# Substitutions in a minibinder against streptococcal endolytic murein transglycosylase

The target is endolytic murein transglycosylase from Streptococcus.

Target sequence: MLVLGVTGFVGYNYINSALRPIDAKSTEYVTVEIPAGSGSKAIGAALEEAGLIRNATVFNLYTQVKNYSGFQSGYYNLQKSMSVDELAKALQKGGTETPQLPVLAKLTIPEGYTLEQIAATTAEATKNLAQKISSDDFMNKVQDETFINQMVAKYPQLLASLPTLESGVRYRLEGYLFPATYNITSETTVETLIDEMLGAMDTNLVGYYDQINAQNRTVNEVLSLASLVEKEGATDEDRKNIASVFFNRIAQGMPLQSNIAILYAQGKLGEATTLQEDAQIDTNIDSAFNIYRNAGLMPGPVDSPSLSAISAVISPNSTDYLYFVADVKTGKVYFANNYADHEQNVTTYVNNQIAASN

Starting binder sequence: MPDYDLDDYEYIFTDDAETNPELFDLLMDLVRDYKAGDEEARDLLAQLYARLGYRKRRIMAAVIEYAGLEELFEYFEEYI

Modelled complex:
């Protein structure tokens, strides 16, 4: 009786030990291929051979006891810090068709970010990585004319209308880096990251290039307007109406009069002080971005527009609107085709809303 | 005076227009409290300013300007 109890206890402890991570503190990735048609036995053997588990038989027994099934083929980036249970669950989620580098960090670039904001976000996302990318590294690379020329060769449709510095742009690539989440790997460089962001924009515009050309517009004109629409409108419908306002103003030789472009020209868009500068805007600054003084469009974008804002510029609503204002309480946007009606909208939806809530 | 915790209002810091009425009510309450001498309301207004996106900051600016409180813009700059 006691001999059987001791034997069972030793067997139980061995199995529990074999289920624990090989090295709970390891951050190293081990690439493992699970061929199509692999059974549980072959999978356990592959994991043991890779040094990820202590005992393939214990792996197979554990997965049978837990009724785990649906282990999928493919390439996996696994860690010695994973328990048998964690490894089995990863195998149920599936691998990739080809080997992939481990994702060391994710870089999320929100819609409406400027290049300087993208650079700062990149620095934060990579600060603890061996291949960290500082804000200065990023900003120097987006201004590197040799690199820009390489990108123009790679993305000729996207960059065909890329503005020159002589146009008065602050940065030639402003607004061309697509807002998305990007994976950072051991091979990521500032060059490959910017290339990936340009490639994402090219991919998202590939279905629109012919339409943009048929409209007698350039990509730069579309992205420049979309960068204003991005900041001014929240809903797809409002964005299409706001795009109509901007096109109607251009057609009539009216200045666009967006504070966004002034703030960008002064390097203040996206800063904590933006609201104070917006409230006390100087519409007389000497800049190509001063769309209070200059009729027509800025020489380039002021932020990275979303696909929604780009789509609204490419397919705007057909209206006679020239003005818009947001209701300060509801956020709903109201439009007008003359100044008197616009002033009434401001009174009704801004001034009276505030007065009624006092 | 209500004890405001902006972490309870995380949903207003998105660009979602559906949360605009809650933002507006909060702004009007804080402006009212600030006019009544509550310096905590000033600090909360500064925290709102720092966290809001551009369109909602424009709404906040309109409220502040209509209320005659433009001096707050200088405080927001120092706070941030």
């Amino acid at each position: 009786m006691l001999v059987l109890g001791v034997t069972g206890f030793v067997g139980y402890n061995y199995i529990n030990s074999a289920l624990r991570p090989i090295d709970a503190k390891s951050t190293e990735y081990v690439t493992v291929e699970i061929p199509a048609g692999s059974g549980s036995k072959a999978i356990g053997a592959a994991l043991e051979e890779a040094g990820l588990i202590r005992n393939a038989t214990v792996f197979n027994l554990y997965t049978q006891v837990k009724n785990y099934s649906g282990f999928q083929s493919g390439y996996y980036n696994l860690q010695k810090s994973m328990s048998v249970d964690e490894l089995a669950k990863a195998l149920q989620k599936g691998g990739t068709e080809t080997p992939q580098l481990p994702v060391l960090a994710k870089l999320t670039i929100p819609e409406g970010y400027t290049l300087e904001q993208i650079a700062a976000t990149t620095a934060e996302a990579t600060k603890n990585l061996a291949q960290k990318i500082s804000s200065d590294d990023f900003m120097n690379k987006v201004q590197d004319e040799t690199f820009i020329n390489q990108m123009v060769a790679k993305y000729p449709q996207l960059l065909a209308s890329l503005p020159t510095l002589e146009s008065g742009v602050r940065y030639r690539l402003e607004g061309y880096l697509f807002p998305a989440t990007y994976n950072i790997t051991s091979e990521t460089t500032v060059e490959t990251l910017i290339d990936e962001m340009l490639g994402a924009m090219d991919t998202n515009l590939v279905g629109y290039y012919d339409q943009i050309n048929a409209q007698n517009r350039t990509v730069n004109e579309v992205l420049s307007l979309a960068s204003l629409v991005e900041k001014e409108g929240a809903t797809d419908e409002d964005r299409k109406n706001i795009a109509s306002v901007f096109f109607n103003r251009i057609a009539q030789g009216m200045p666009l009069q967006s504070n966004i472009a002034i703030l960008y020209a002064q390097g203040k868009l996206g800063e904590a002080t933006t609201l104070q500068e917006d409230a006390q805007i100087d519409t007389n600054i000497d800049s190509a971005f001063n769309i209070y003084r200059n009729a027509g469009l800025m020489p380039g974008p002021v932020d990275s527009p979303s696909l929604s804002a780009i789509s609204a510029v490419i397919s705007p609503n057909s209206t006679d609107y020239l003005y818009f204002v947001a209701d300060v309480k509801t956020g709903k946007v109201y439009f007008a085709n003359n100044y008197a009606d616009h002033e009434q909208n401001v009174t009704t939806y801004v001034n009276n809303q505030i007065a009624a809530s006092n | 005076m209500p004890d405001y915790d902006l972490d309870d209002y995380e949903y207003i810091f998105t660009d979602d227009a559906e949360t605009n009425p809650e933002l507006f009510d909060l702004l009007m309450d804080l402006v009212r409290d600030y006019k009544a001498g509550d310096e905590e309301a000033r600090d909360l207004l500064a925290q709102l300013y720092a966290r809001l996106g551009y369109r909602k900051r424009r709404i906040m600016a309109a409220v502040i300007e209509y209320a005659g409180l433009e001096e707050l813009f200088e405080y927001f700059e120092e706070y941030i």

All structures and binding outcomes here are computational predictions, plausible but unmeasured.

## 1. N20Q and I59A

Together, N20Q and I59A appear to leave predicted affinity much higher. Binder Asn20, in helix 2, hydrogen-bonds to the backbone of target Val328 and Lys329; glutamine keeps the Val328 bond and rests against Thr330. In helix 4, the smaller Ala59 still meets target Val328. Elsewhere, binder Tyr49 loses a backbone bond to target Thr274. The contacts do not explain the gain, and neither substitution can be credited alone. This variant becomes the incumbent.

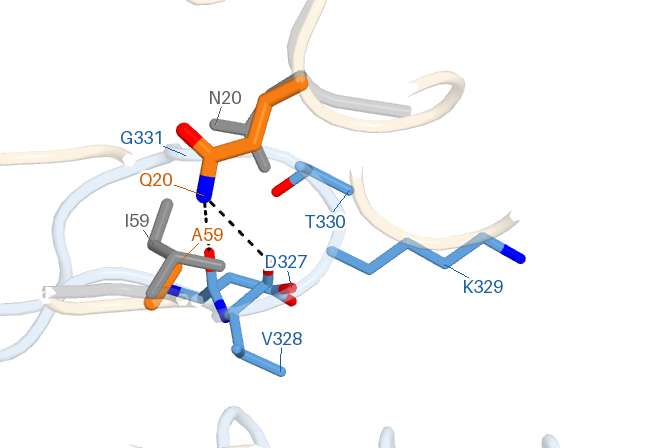
N20Q and I59A beside target Asp327 to Gly331, with old side chains gray, new ones orange and target residues blue. Throughout, dashed lines are the polar contacts of just the one model drawn; the text follows the consensus of the predictions, so the two can differ.

## 2. E77Y

E77Y renders the binder about equally potent in the model. Binder Glu77, in helix 5, has no lasting partner on the target, whereas tyrosine lies against target Gln276. Binder Phe76 also reaches target Leu275. The added packing seems to be worth little, and the incumbent stays.

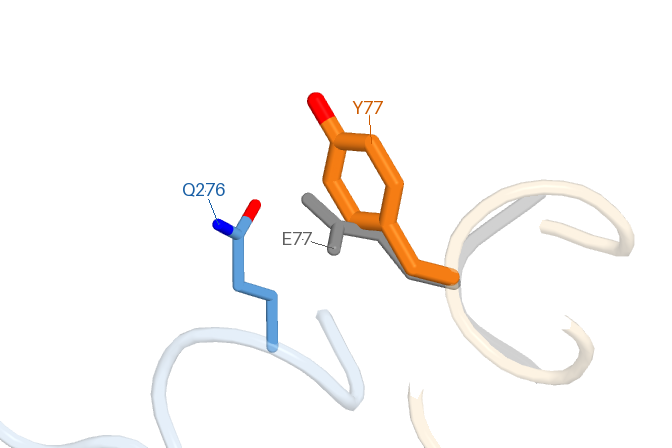
E77Y beside target Gln276, with the old binder superposed on the new pose.

## 3. A67L

Predicted binding improves with A67L. Binder Ala67, in helix 4, makes no persistent contact, but leucine reaches target Ile354 and Asn358, while binder Met28 gives up its contact with Ile354. The longer aliphatic side chain probably covers this hydrophobic target residue more effectively. A67L is carried forward.

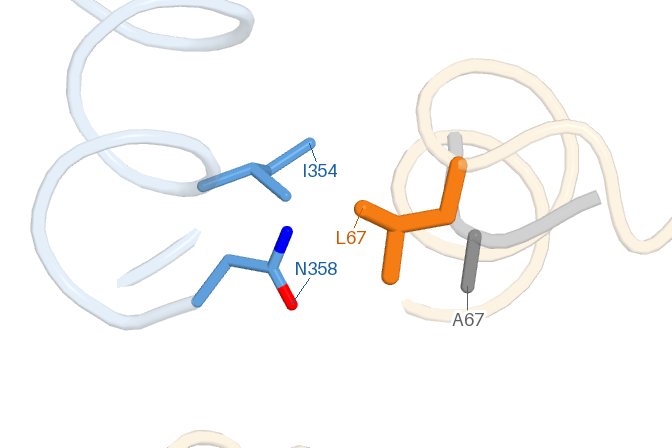
A67L beside target Ile354 and Asn358.

## 4. F24P and Y54N

The variant with F24P and Y54N is predicted to bind far worse, and it cannot be placed reliably on the target. In the incumbent, Phe24 lies against target Val328, Lys329, Ile354 and Ser357, and binder Tyr54 against target Lys231 and Ile260. Both aromatic rings are removed, and proline may also distort helix 2, so either change could be responsible. Neither is kept.

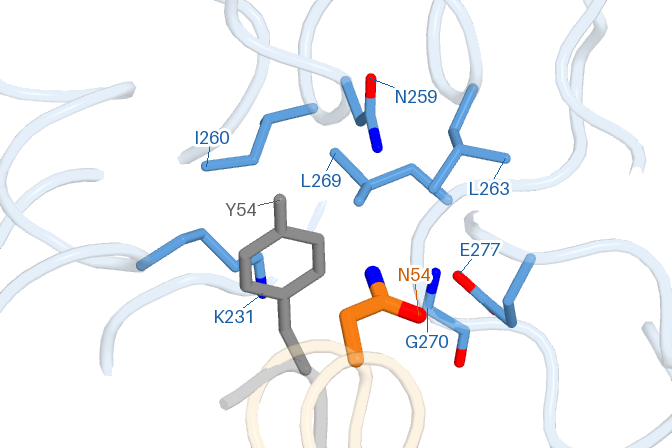
Y54N, overlaid on the earlier pose, near target Lys231, Ile260 and Leu263.

## 5. Y49F and R57G

For Y49F with R57G, the computed verdict is a gain. Binder Phe49, in helix 3, meets target Leu275 as tyrosine did, suggesting that the hydroxyl is dispensable. Binder position 57 goes from grazing target Glu271 to grazing Leu275.

The new contacts arise elsewhere: binder Pro21 meets target Lys329, binder Asp25 forms a salt bridge with that lysine, and binder Tyr54 reaches target Thr274. A small shift in seating may underlie the gain, though its source is not isolated. Both substitutions join the incumbent.

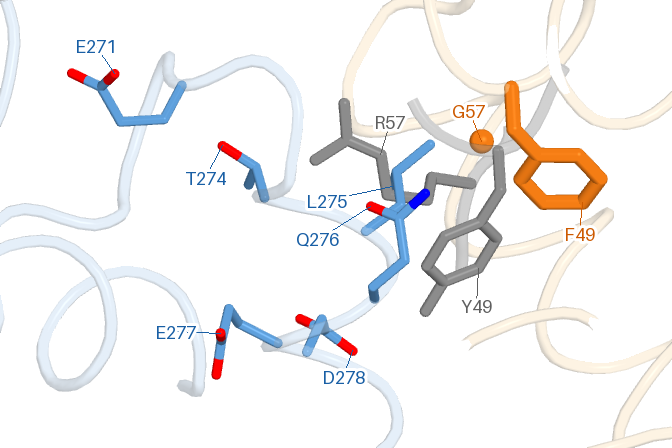
Y49F and R57G near target Glu271 and Thr274 to Asp278.

## 6. Y54W

For Y54W, the predicted effect on binding is strongly unfavorable. The incumbent's Tyr54, in helix 4, sits among target Lys231, Ile260, Thr274 and Asp278 and hydrogen-bonds to Asp278. With tryptophan, no dependable binding geometry emerges. Aromatic character alone appears insufficient, perhaps because the larger ring fits poorly and lacks tyrosine's hydroxyl. Tyr54 stays.

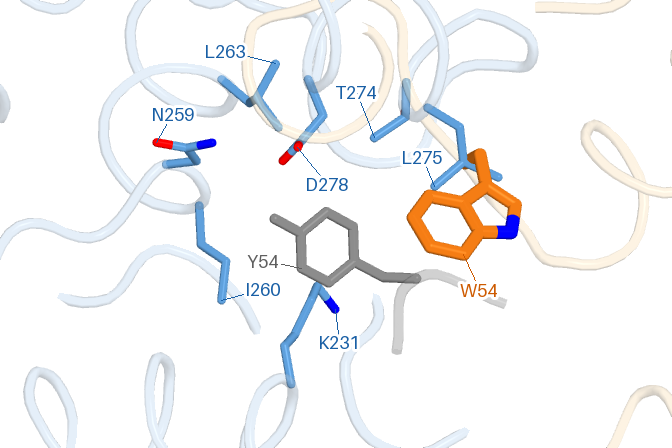
Y54W, overlaid on the earlier pose, near target Lys231, Ile260, Thr274 and Asp278.

## 7. L52F

It would seem that L52F leaves modelled affinity much lower. Binder Leu52, in a loop, only brushes target Leu275, whereas phenylalanine presses against it. Binder Lys35 and Arg55 gain hydrogen bonds, but binder Val63 parts from target Val328 and binder Ile80 from target Thr273. The ring may nudge the binder out of a better fit, although the contacts do not clearly account for so large a loss. L52F is dropped.

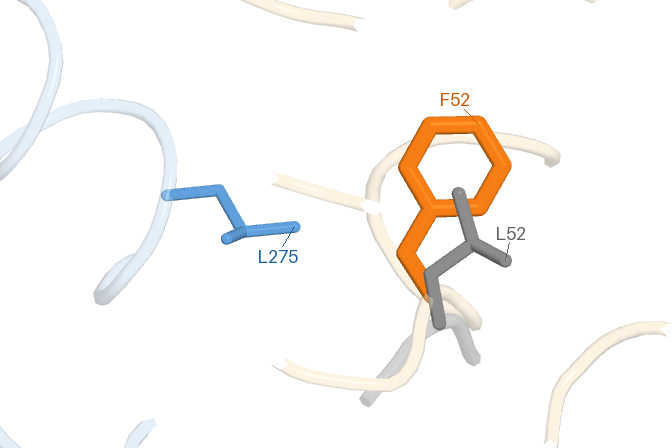
L52F beside target Leu275.

## 8. Q20L and I80E

Q20L and I80E render the binder far less potent in the prediction. Binder Leu20 touches target Val328 and Lys329, but its side chain cannot supply glutamine's hydrogen bond to the Val328 backbone. At the binder's C terminus, glutamate gives up the packing of Ile80 against target Ala272 and Thr273. Either loss could matter, and the incumbent is unchanged.

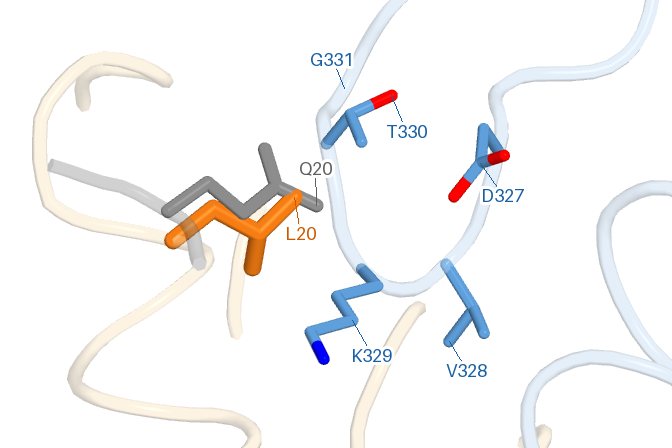
Q20L beside target Asp327 to Gly331.

## 9. M60N

Computed binding worsens sharply with M60N. Binder Met60, in helix 4, has only a glancing contact with target Val328, yet asparagine leaves the arrangement of the complex uncertain. Direct contacts do not explain this. Methionine may support the binder's own fold, a role for which a short polar residue with low helix propensity is poorly suited. Met60 is retained.

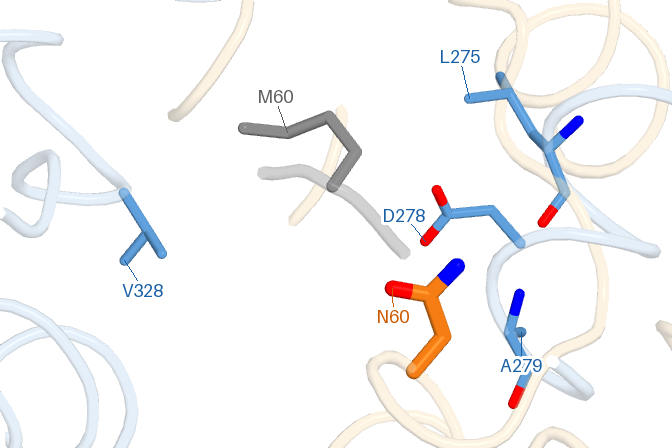
M60N, overlaid on the earlier pose, with target Leu275, Asp278, Ala279 and Val328.

## 10. F49E and F73L

The variant with F49E and F73L is expected to bind much worse, and its position on the target is unresolved. In the incumbent, Phe49 covers target Leu275, and binder Phe73 meets target Gln276 and Ala279. A carboxylate beside leucine is plausibly costly, but the smaller side chain at position 73 may contribute too. Both phenylalanines stay.

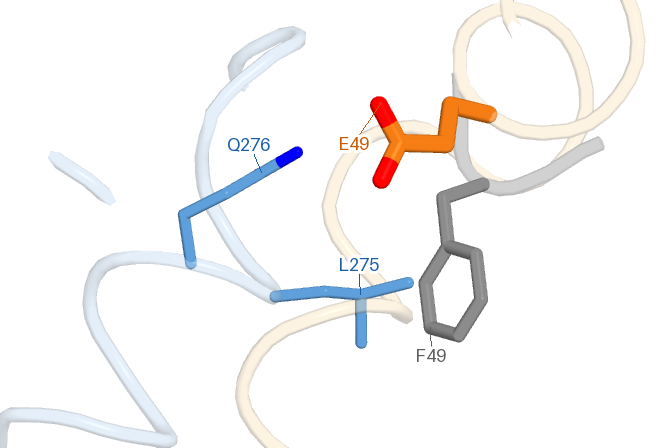
F49E, overlaid on the earlier pose, beside target Leu275 and Gln276.

## 11. Q20Y and Y54A

For Q20Y with Y54A, the predicted verdict is a large loss, with no trustworthy model of the complex. Alanine removes the ring of binder Tyr54 and its hydrogen bond to target Asp278. Tyrosine at binder position 20 replaces the amide that bonds to the backbone of target Val328. The effects cannot be separated, and the incumbent stands.

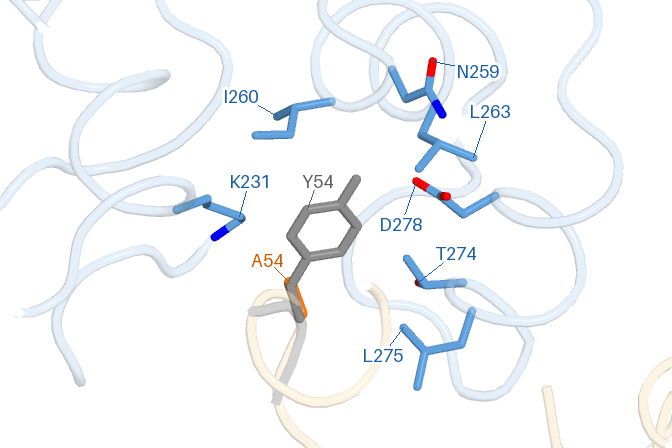
Y54A, overlaid on the earlier pose, near target Lys231, Ile260, Thr274 and Asp278.

## 12. Q20K and E65R

With Q20K and E65R, the modelled outcome is highly unfavorable. Binder Lys20 loses the bond to target Val328 and the contact with Thr330, and only skims target Lys329, whose like charge may repel it. Binder Arg65 meets target Ala279 as glutamate did. A new salt bridge between binder Arg58 and target Asp278 apparently fails to compensate. The contacts point toward position 20 without isolating it, and neither substitution is kept.

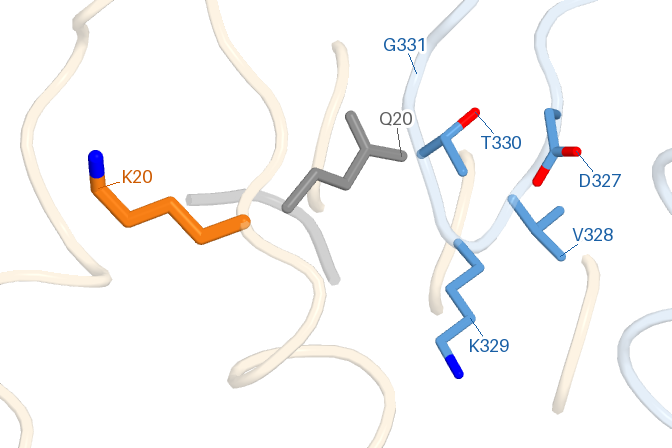
Q20K beside target Asp327 to Gly331.

## 13. F49W and M60E

F49W and M60E appear to leave predicted affinity far lower, and the variant has no well-defined placement. Binder Trp49 may be too bulky beside target Leu275, while binder Glu60 brings a charge near target Val328. The result with M60N suggests that losing methionine could suffice, so tryptophan cannot be judged separately. The incumbent remains.

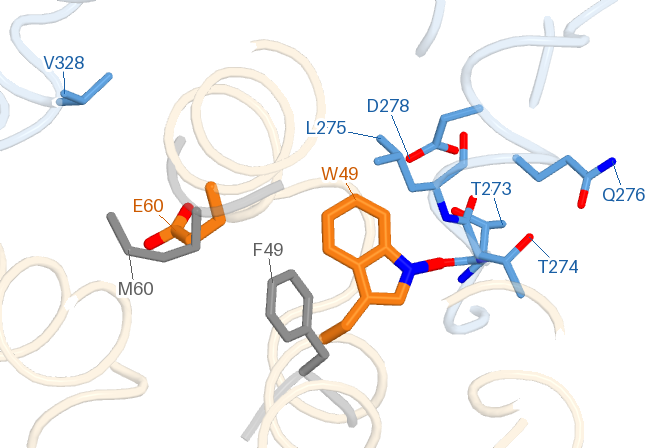
F49W and M60E, overlaid on the earlier pose, near target Leu275, Asp278 and Val328.

## 14. A62S

A62S makes the binder neither clearly more nor less potent in the model. Binder Ala62, in helix 4, lightly touches target Val328 and Ile354; serine does likewise and also grazes Val350. The salt bridge from binder Asp25 to target Lys329 disappears, which suggests that it is not essential. The incumbent keeps alanine.

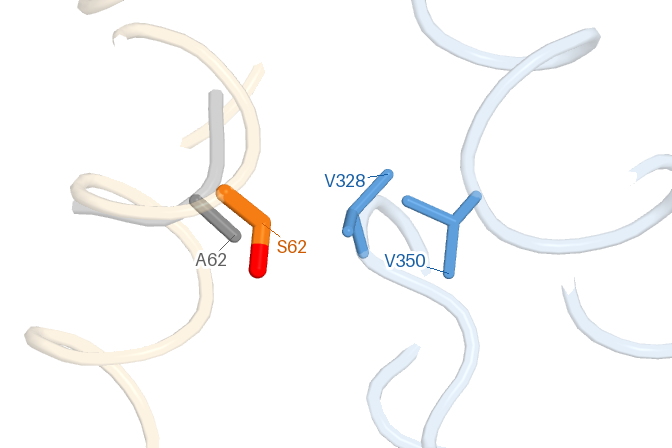
A62S beside target Val328 and Val350.

## 15. Y54A and A59N

Predicted binding worsens greatly with Y54A and A59N, and no convincing complex results. The binder again loses the tyrosine that spans target Lys231, Ile260, Thr274 and Asp278. Binder Asn59 also puts a polar amide where alanine met the hydrophobic target Val328. Both changes are plausible liabilities, and neither is adopted.

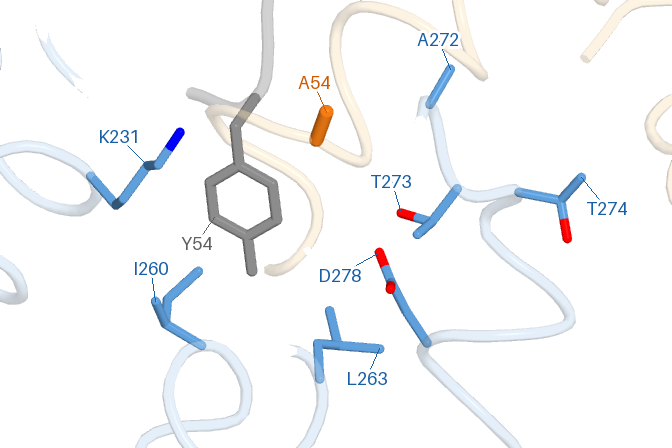
Y54A near target Lys231, Ile260, Thr274 and Asp278.

## 16. Y66F and L67K

The variant with Y66F and L67K is computed to bind far worse, in an orientation that remains uncertain. The incumbent's Tyr66 and Leu67 both contact target Ile354, and they reach target Asn351 and Asn358, respectively. Lysine probably suits this patch less well than leucine, but a cost from removing the tyrosine hydroxyl cannot be excluded. The pair is discarded.

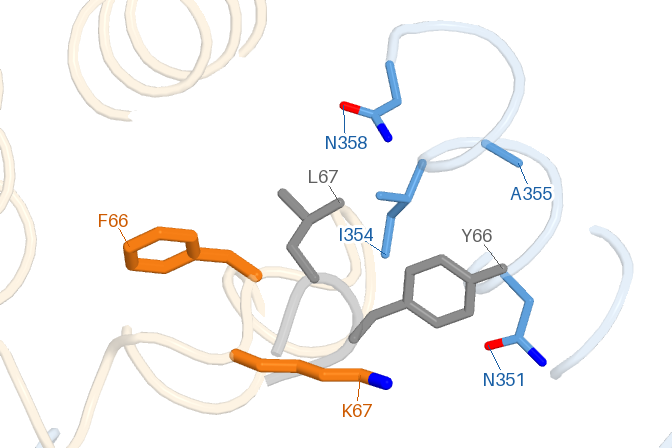
Y66F and L67K, overlaid on the earlier pose, beside target Asn351, Ile354, Ala355 and Asn358.

## 17. M28N and F73N

For M28N with F73N, the modelled verdict is a heavy loss, without a reliable bound structure. In the incumbent, Met28 rests on target Ser357 and Asn358, and binder Phe73 on target Gln276 and Ala279. Short polar side chains likely weaken packing at these separate patches and may destabilize the binder's helices. Their individual shares are unknown, and the incumbent is retained.

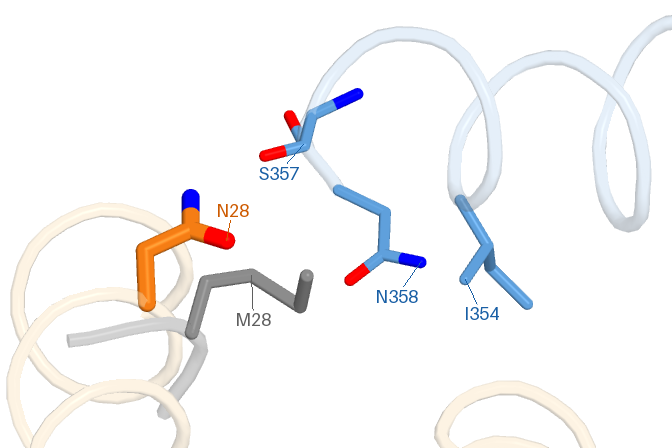
M28N, overlaid on the earlier pose, beside target Ile354, Ser357 and Asn358.

## The resulting design and what the predictions favor

The best design is variant 5, which carries N20Q, Y49F, R57G, I59A and A67L and is predicted to bind far better than the starting binder.

Final binder sequence: MPDYDLDDYEYIFTDDAETQPELFDLLMDLVRDYKAGDEEARDLLAQLFARLGYRKGRAMAAVIEYLGLEELFEYFEEYI

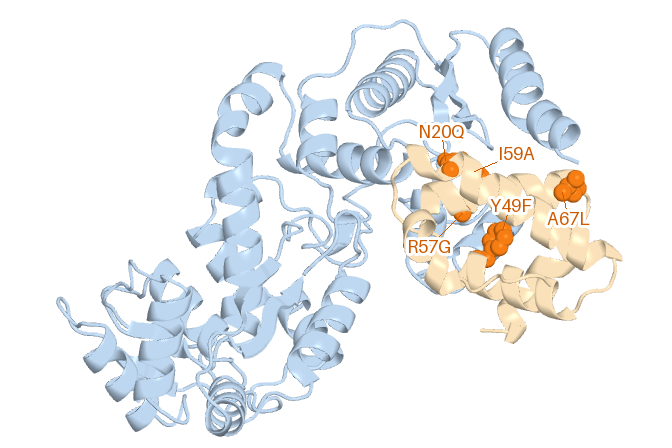
The whole final complex, with the target pale blue, the binder pale orange and side chains that differ from the start as orange spheres.

The predictions favor hydrophobic coverage of target Val328 and Ile354, supplied by binder Phe24, Ala59, Val63, Tyr66 and Leu67. Leucine at position 67 is the only improvement traced to a single substitution. Along target Ala272 to Ala279, the favored binder presents the nonpolar Phe49, Phe73 and Ile80.

Binder position 54 appears to need tyrosine, whose ring packs near target Lys231 and Ile260 and which hydrogen-bonds to Asp278. Glutamine is favored at binder position 20, where it bonds to the backbone of target Val328, although that evidence comes entirely from paired substitutions. Binder Leu52 and Met60 are worth preserving despite their slight contacts.

The predictions argue against larger rings at positions 52 and 54, polar residues at position 60 and, less certainly, polar or charged replacements for the other hydrophobic contacts. An added contact does not by itself raise predicted affinity, as E77Y and L52F both show.